# Mutations in a minibinder against a DnaB-like helicase N-terminal domain-containing protein

The target was a DnaB-like helicase N-terminal domain-containing protein from Bacteroides.

Target sequence: MDTTNFQITEIEEAVLGALMIEKKAFPLVAQTLSPEMFYHEKEQTLYAVLENMHRNNEPIDILTVKEALQKRGKLDEAGGAYGIVRLSSKVTSSAHIELHAELIKDRYLRRELIVGINSLTSQSEDPTYDIEDILNVRHLLTDRIENECSWT

Starting binder sequence: MRGRALDEFMLRFLRKLEFRAEVYDFDELKRLIMRVFRAMQAGDDRSVLEALRAILEVLETSPASRTRSFQEARRVIEYLIDVYERFEAERR

The two are predicted to dock like this:
Amino acid sequence: MDTTNFQITEIEEAVLGALMIEKKAFPLVAQTLSPEMFYHEKEQTLYAVLENMHRNNEPIDILTVKEALQKRGKLDEAGGAYGIVRLSSKVTSSAHIELHAELIKDRYLRRELIVGINSLTSQSEDPTYDIEDILNVRHLLTDRIENECSWT
Amino acid sequence: MRGRALDEFMLRFLRKLEFRAEVYDFDELKRLIMRVFRAMQAGDDRSVLEALRAILEVLETSPASRTRSFQEARRVIEYLIDVYERFEAERR
């Protein structure tokens, strides 16, 4: 259980590192990833800044990323200067970055599904919840997951 | 109790959306989410509906919402509006 989250965190860190050091990397993941798909809030913050820099055609490297985070007052939230350098040093290859992005997305969708199923289970066991209301929540859960899966 | 499961979903979803708004510096969205929270706390379904409609408009028109991150949010907000409109109709 916990080892599964550890594995995805290492993949997430490798992707973020590659995005900071390889200029051609961001377009390869842009259609797959969003900040909320990353497990940790500091990773979500960092990805959002990288996405913004990419959209604005700003050069992306370790120095410019640190500067962008500082300007926004979000450097500590993204893991600090040391965290940024650590991520960049973990990159051994970006050859599989597209596959890694799909794994991150898959794990995000599974986490959201599990949270939703657990809530629906608890609500269904409690007769003080109205069944029609529970079914509305079930609809929201399944519609979100299905929409993300049907991008082709 | 009206909408208890839906309220729990909305609180979780909107707190996550508030964080997304924070990381994108989307201050208008943050303010509108706070309006939803206050309206929910007051039990004011009409104010919830109005704030959700304002959120949808901002997600459809603001340059800050052009990222992939907000596409799912728009769909959720649209559904929530639809549910709240049904609540209002059923009260009549």

All structures and effects on binding described here were computed, not measured.

## 1. L6V

The predicted effect of L6V was positive. Binder position 6, in helix 1, kept its backbone hydrogen bond to target D133, and valine added packing against target N136, which also gained a hydrogen bond from binder R86. The shorter side chain may have fitted this target helix more closely, although binder A5 lost contact with target I134. This mutant became the template, the best design so far and the basis for further mutations.

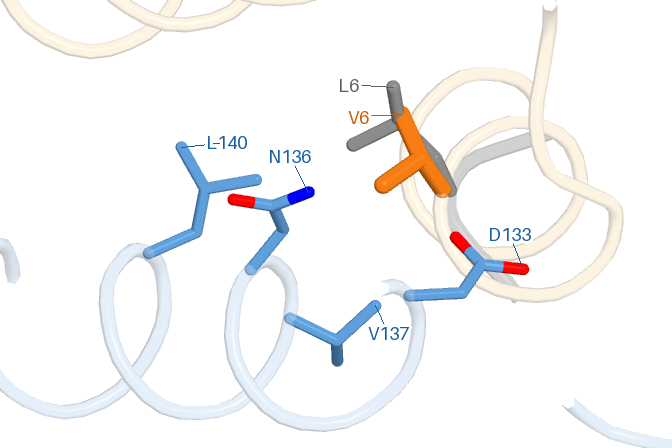
L6V, with the old side chain in gray, the new one in orange and target D133, N136, V137 and L140 in blue. Each close-up shows one of several predicted models, with close polar atoms joined by dashes; the text goes by what most predictions agree on, which may be fewer bonds.

## 2. A5V and Y79S

Together, A5V and Y79S had a strongly negative predicted effect. In binder helix 4, Y79 had hydrogen-bonded to target N136 and lain against N136, H139 and L140, whereas serine only grazed the surface. V5 reached more target residues than alanine had, but neighbouring R4 lost its contacts with target T128, Y129 and D133. Either removal of the ring or crowding at the start of helix 1 could have been responsible.

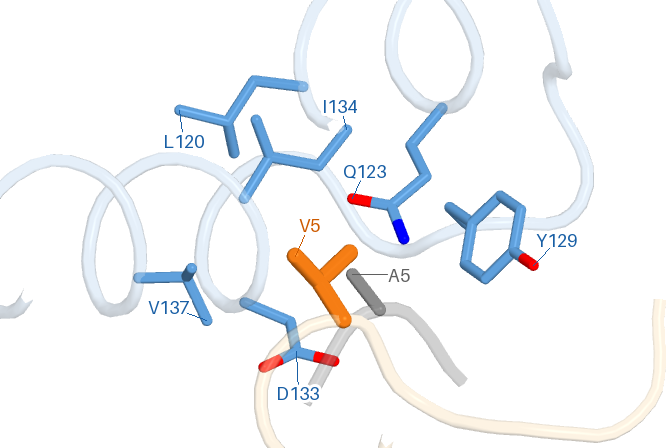
A5V among target Q123, Y129, D133, I134 and V137.

## 3. R4E and F13D

For R4E with F13D, the predicted effect was strongly negative. The complex could not be modelled reliably, so the new contacts were unknown. Binder R4 had formed a salt bridge with target D126 and contacted T128, Y129 and D133, an acidic patch likely to repel glutamate. F13 had no stable target contact, but aspartate there might have destabilized helix 1.

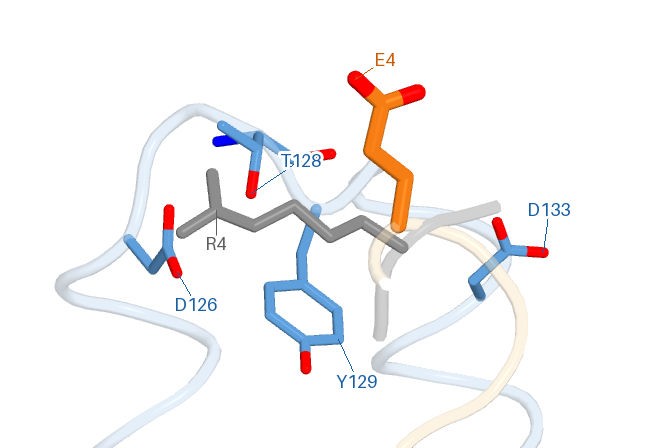
R4E with target D126, T128, Y129 and D133.

## 4. R68S

R68S had a negative predicted effect. From binder helix 4, arginine had hydrogen-bonded to the backbone of target Q31, rested against Q31 and T32, and paired with E148. Serine made only glancing contact with target A30, Q31 and L33, and presumably lacked the reach and charge to span the site.

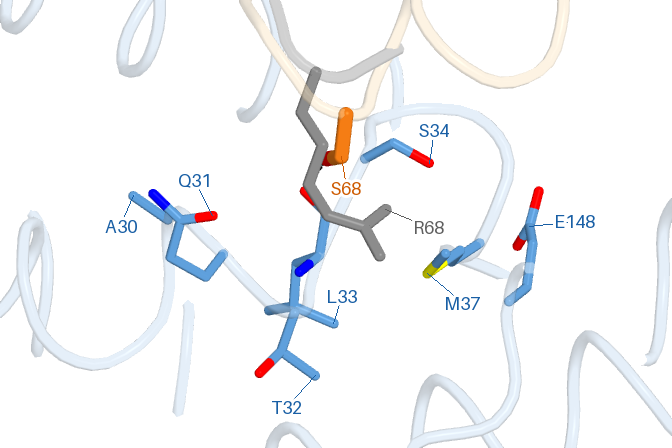
R68S near target Q31, T32, L33 and E148.

## 5. R4H and V83Y

Combining R4H with V83Y gave a negative predicted effect. Histidine preserved the contacts with target Y129 and D133, but not the salt bridge to D126 or the hydrogen bond to T128. In helix 4, Y83 gained a hydrogen bond to target D133 and packed against N136, while binder V6 and R86 lost their contacts with N136. The gains apparently fell short of the losses, though neither mutation was tested alone.

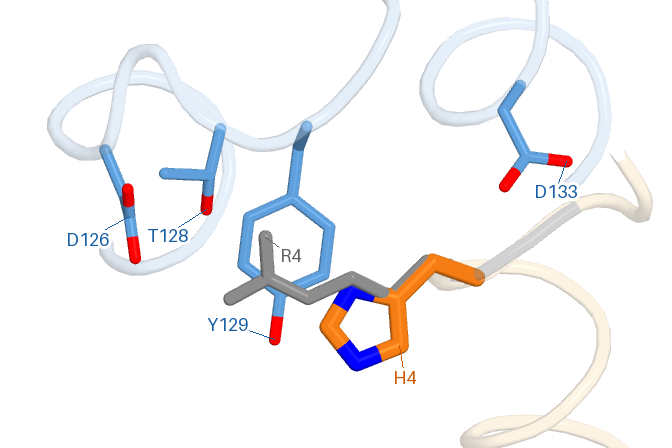
R4H beside target D126, T128, Y129 and D133.

## 6. Y79R

The predicted effect of Y79R was neutral. The tyrosine's contacts with target N136, H139 and L140 gave way to packing and a salt bridge with D143, and binder L80 now met target L140. These interactions seemed to compensate for the missing ring. The template remained the L6V mutant.

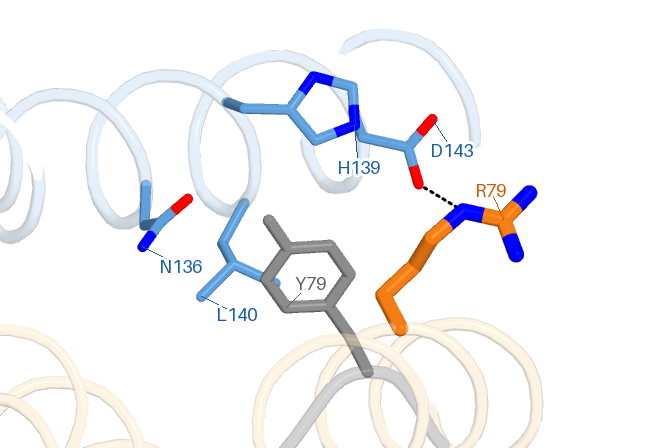
Y79R alongside target N136, H139, L140 and D143.

## 7. F9I and R12N

The helix 1 pair F9I and R12N produced a large negative predicted effect. F9 had covered target V137 and L140, but isoleucine reached only V137. R12 had hydrogen-bonded to target S119, whereas asparagine found no lasting partner. Both substitutes were probably too short, and contacts also shifted farther along the helix, where binder F19 left target E41 and Q44 for T45.

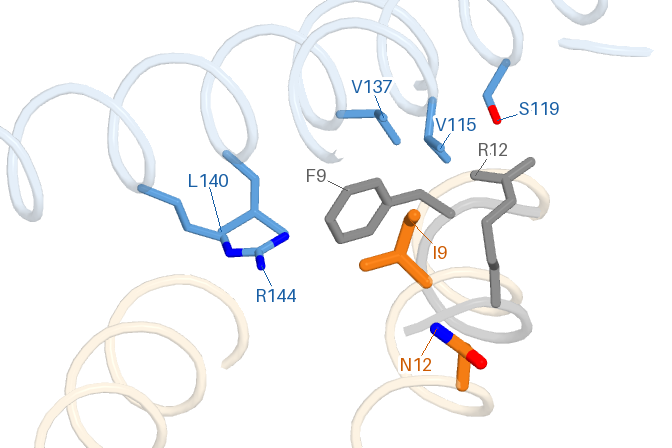
F9I and R12N facing target V115, S119, V137 and L140.

## 8. V6N and V83L

With V6N and V83L, the predicted effect was strongly negative. Binder N6 hydrogen-bonded to target D133, but the backbones of binder R4 and A5 ceased to do so. Aspartate is well suited to the free backbone amides at the start of a helix, and asparagine may have competed with that arrangement. L83 also lost the marginal contact that valine had made with target N136.

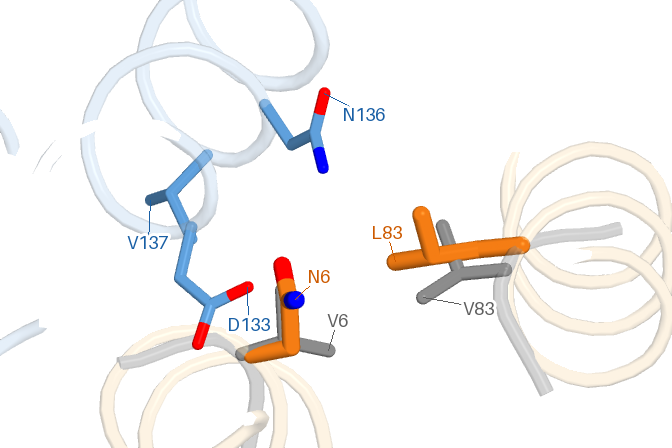
V6N and V83L with target D133, N136 and V137.

## 9. E72Y

A negative predicted effect followed from E72Y. In binder helix 4, glutamate had formed a salt bridge with target R144, despite lying near the like-charged target E36. Tyrosine only packed against target N147, and binder R68 lost its salt bridge with target E148. The ring was apparently a poor exchange for these charge pairs.

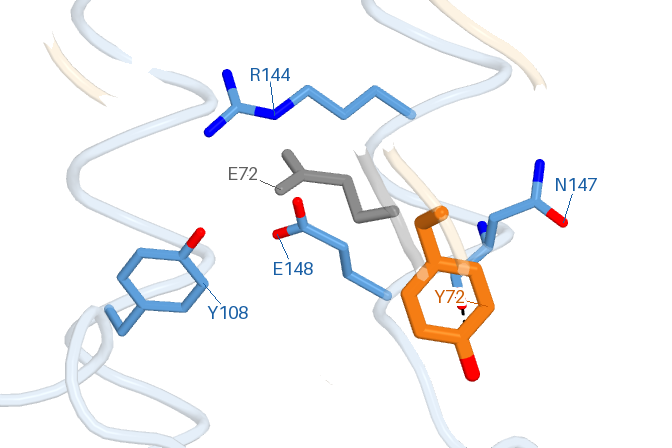
E72Y near target Y108, R144, N147 and E148.

## 10. E8Y

E8Y was strongly negative in its predicted effect. Glutamate, in binder helix 1, had hydrogen-bonded to target Q123 and Y129. Tyrosine still lay against Y129 but made neither bond, and binder R4 lost contacts with target T128, Y129 and D133. The carboxylate therefore seemed to help position this end of the helix.

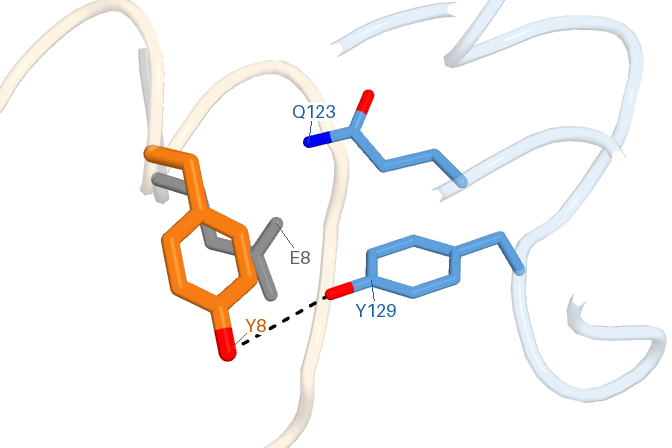
E8Y beside target Q123 and Y129.

## 11. R68Q

The predicted effect of R68Q was negative. Glutamine merely brushed target Q31, T32 and K105, without arginine's hydrogen bond to the Q31 backbone or salt bridge to E148. As with serine, a neutral polar group appeared insufficient, even though it removed a positive charge near target K105.

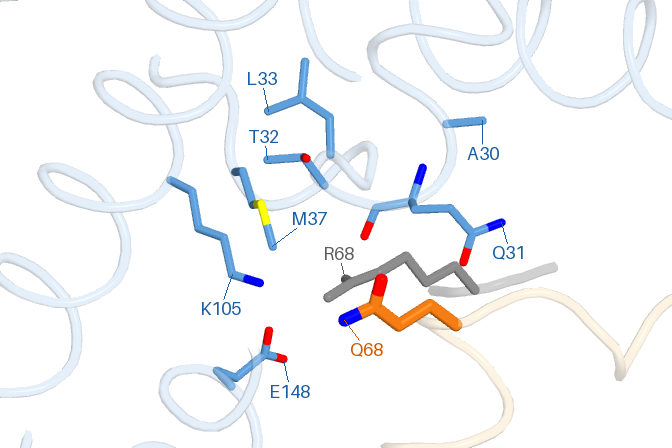
R68Q among target Q31, T32, K105 and E148.

## 12. D25M and R75Y

D25M and R75Y jointly had a strongly negative predicted effect. D25, in a binder loop, had formed salt bridges with target R72 and K74, whereas methionine only leaned on target K71. In helix 4, Y75 gave up arginine's salt bridge to target D143 and scarcely reached N147. Lost charge pairing was the likely cause, but the two sites' contributions could not be separated.

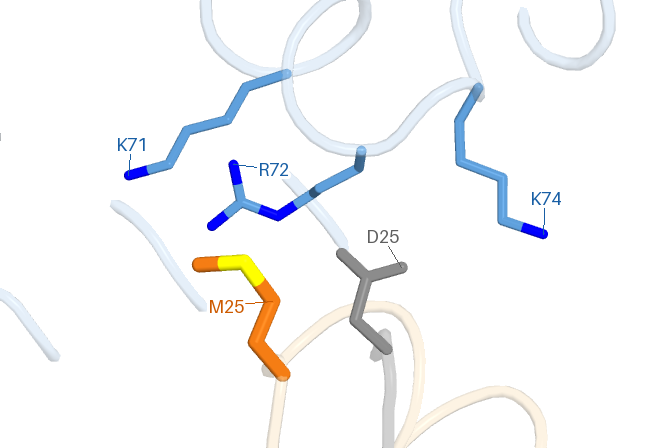
D25M next to target K71, R72 and K74.

## 13. F13L and F19Y

The mutant carrying F13L and F19Y showed a large negative predicted effect. F19, in helix 1, had packed against target E41 and Q44, while tyrosine instead hydrogen-bonded to T45. Binder V23 lost contact with target T45, and binder D25 with target K74, suggesting that the hydroxyl shifted this region. Neither residue at position 13 engaged the target consistently, so the contacts could not explain any role for F13L.

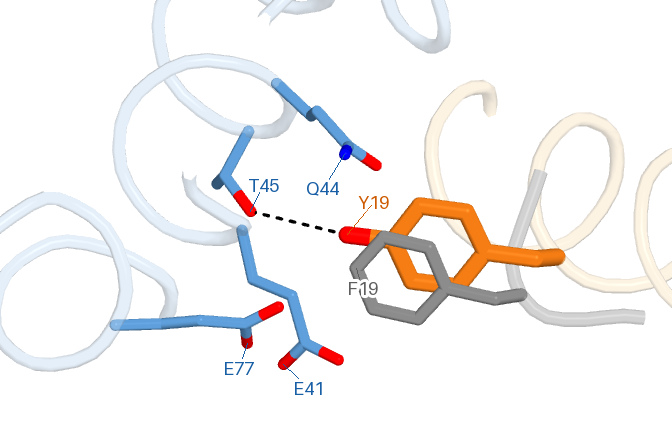
F19Y with target E41, Q44, T45 and E77.

## 14. E72K and Y79R

For E72K with Y79R, the predicted effect was positive. K72 gave up the salt bridge to target R144 but hydrogen-bonded to the backbone of N147 and packed against N147 and E148. R79 rested on target D143, and binder V6 and F9 gained packing with target L140 and L141, respectively.

Because Y79R alone had been neutral, the gain probably came from E72K, by itself or in combination. Removing the acid near target E36 was unlikely to be the whole reason, since E72Y had done that too. Lysine also offered a flexible, positively charged hydrogen-bond donor near target E148. This mutant became the template.

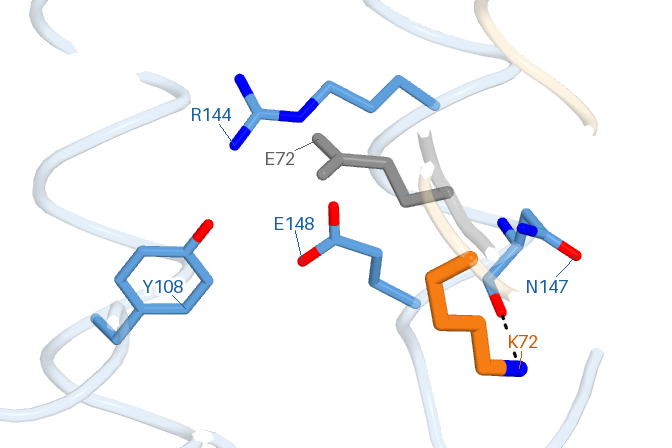
E72K near target Y108, R144, N147 and E148.

## 15. M1S and V83T

M1S with V83T had essentially no predicted effect. The binder's N-terminal methionine had only skimmed target T128 and D133, so serine had little to lose. T83 sat more loosely against target L140 than valine had, perhaps offset by a new salt bridge between binder R79 and target D143. Neither mutation was retained.

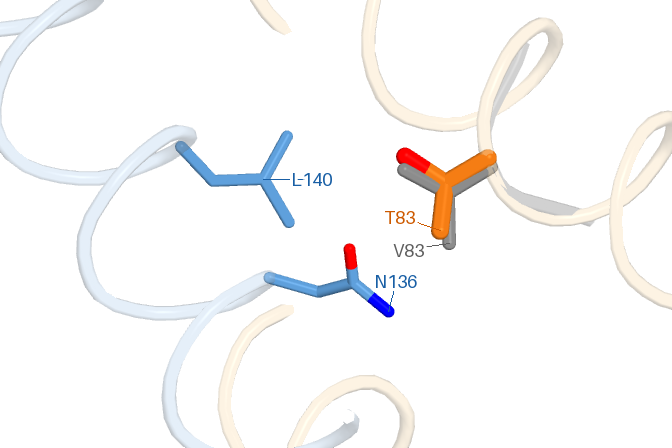
V83T beside target N136 and L140.

## 16. K16R and R68S

The predicted effect of K16R with R68S was negative. Unlike K16 in this template, R16 in helix 1 formed a salt bridge with target E112, but it also approached the like-charged target R144. S68 met target W151 in place of arginine's contacts with Q31, T32, S34 and E148, and binder K72 lost its hold on target N147. R68S had been unfavorable alone on the earlier template, making it the likelier cause.

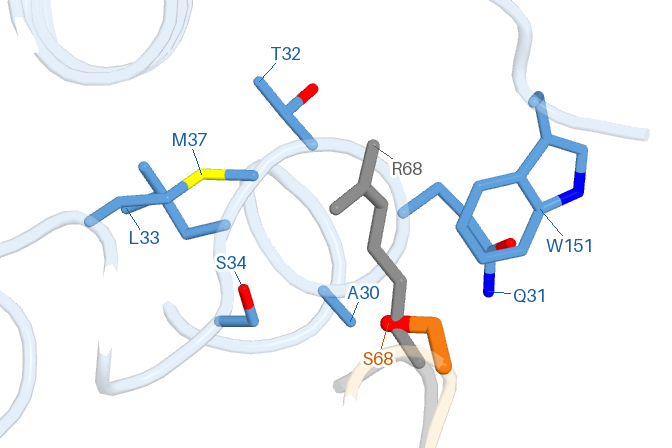
R68S with target Q31, T32, S34 and W151.

## Final design

The best design was mutant 14, which carried L6V, E72K and Y79R. Relative to the starting binder, their combined predicted effect was strongly positive, and the interface was modelled with confidence.

Final binder sequence: MRGRAVDEFMLRFLRKLEFRAEVYDFDELKRLIMRVFRAMQAGDDRSVLEALRAILEVLETSPASRTRSFQKARRVIERLIDVYERFEAERR

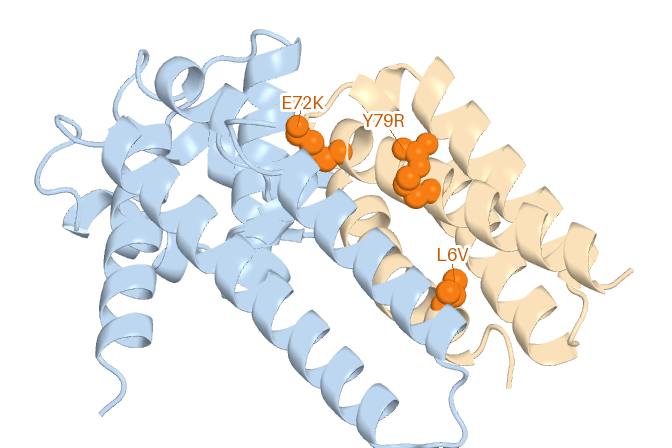
The final complex, with the target in pale blue, the binder in pale orange and the side chains changed by L6V, E72K and Y79R as orange spheres.

## What the predictions favored

In binder helix 1, the predictions favored backbone hydrogen bonds to target D133, supported by arginine at position 4, a compact valine at 6 and glutamate at 8 for target Q123 and Y129. Paired mutations suggested, less directly, keeping a small residue at binder position 5, phenylalanines at 9 and 19, arginine at 12, and an acid at loop position 25 opposite target K74.

In helix 4, they favored long, basic side chains: arginine at 68 for the target region around Q31, lysine at 72 for target N147 and E148, and probably arginine at 75 for target D143. Binder position 79 accepted either tyrosine or arginine, and 83 tolerated threonine.

The predictions argued against serine or glutamine at binder position 68 and tyrosine at 8 or 72. On the evidence of double mutants, they also disfavored an acid at 4, asparagine at 6 and serine at 79, as did they new contacts gained at the expense of the backbone hydrogen bonds to target D133.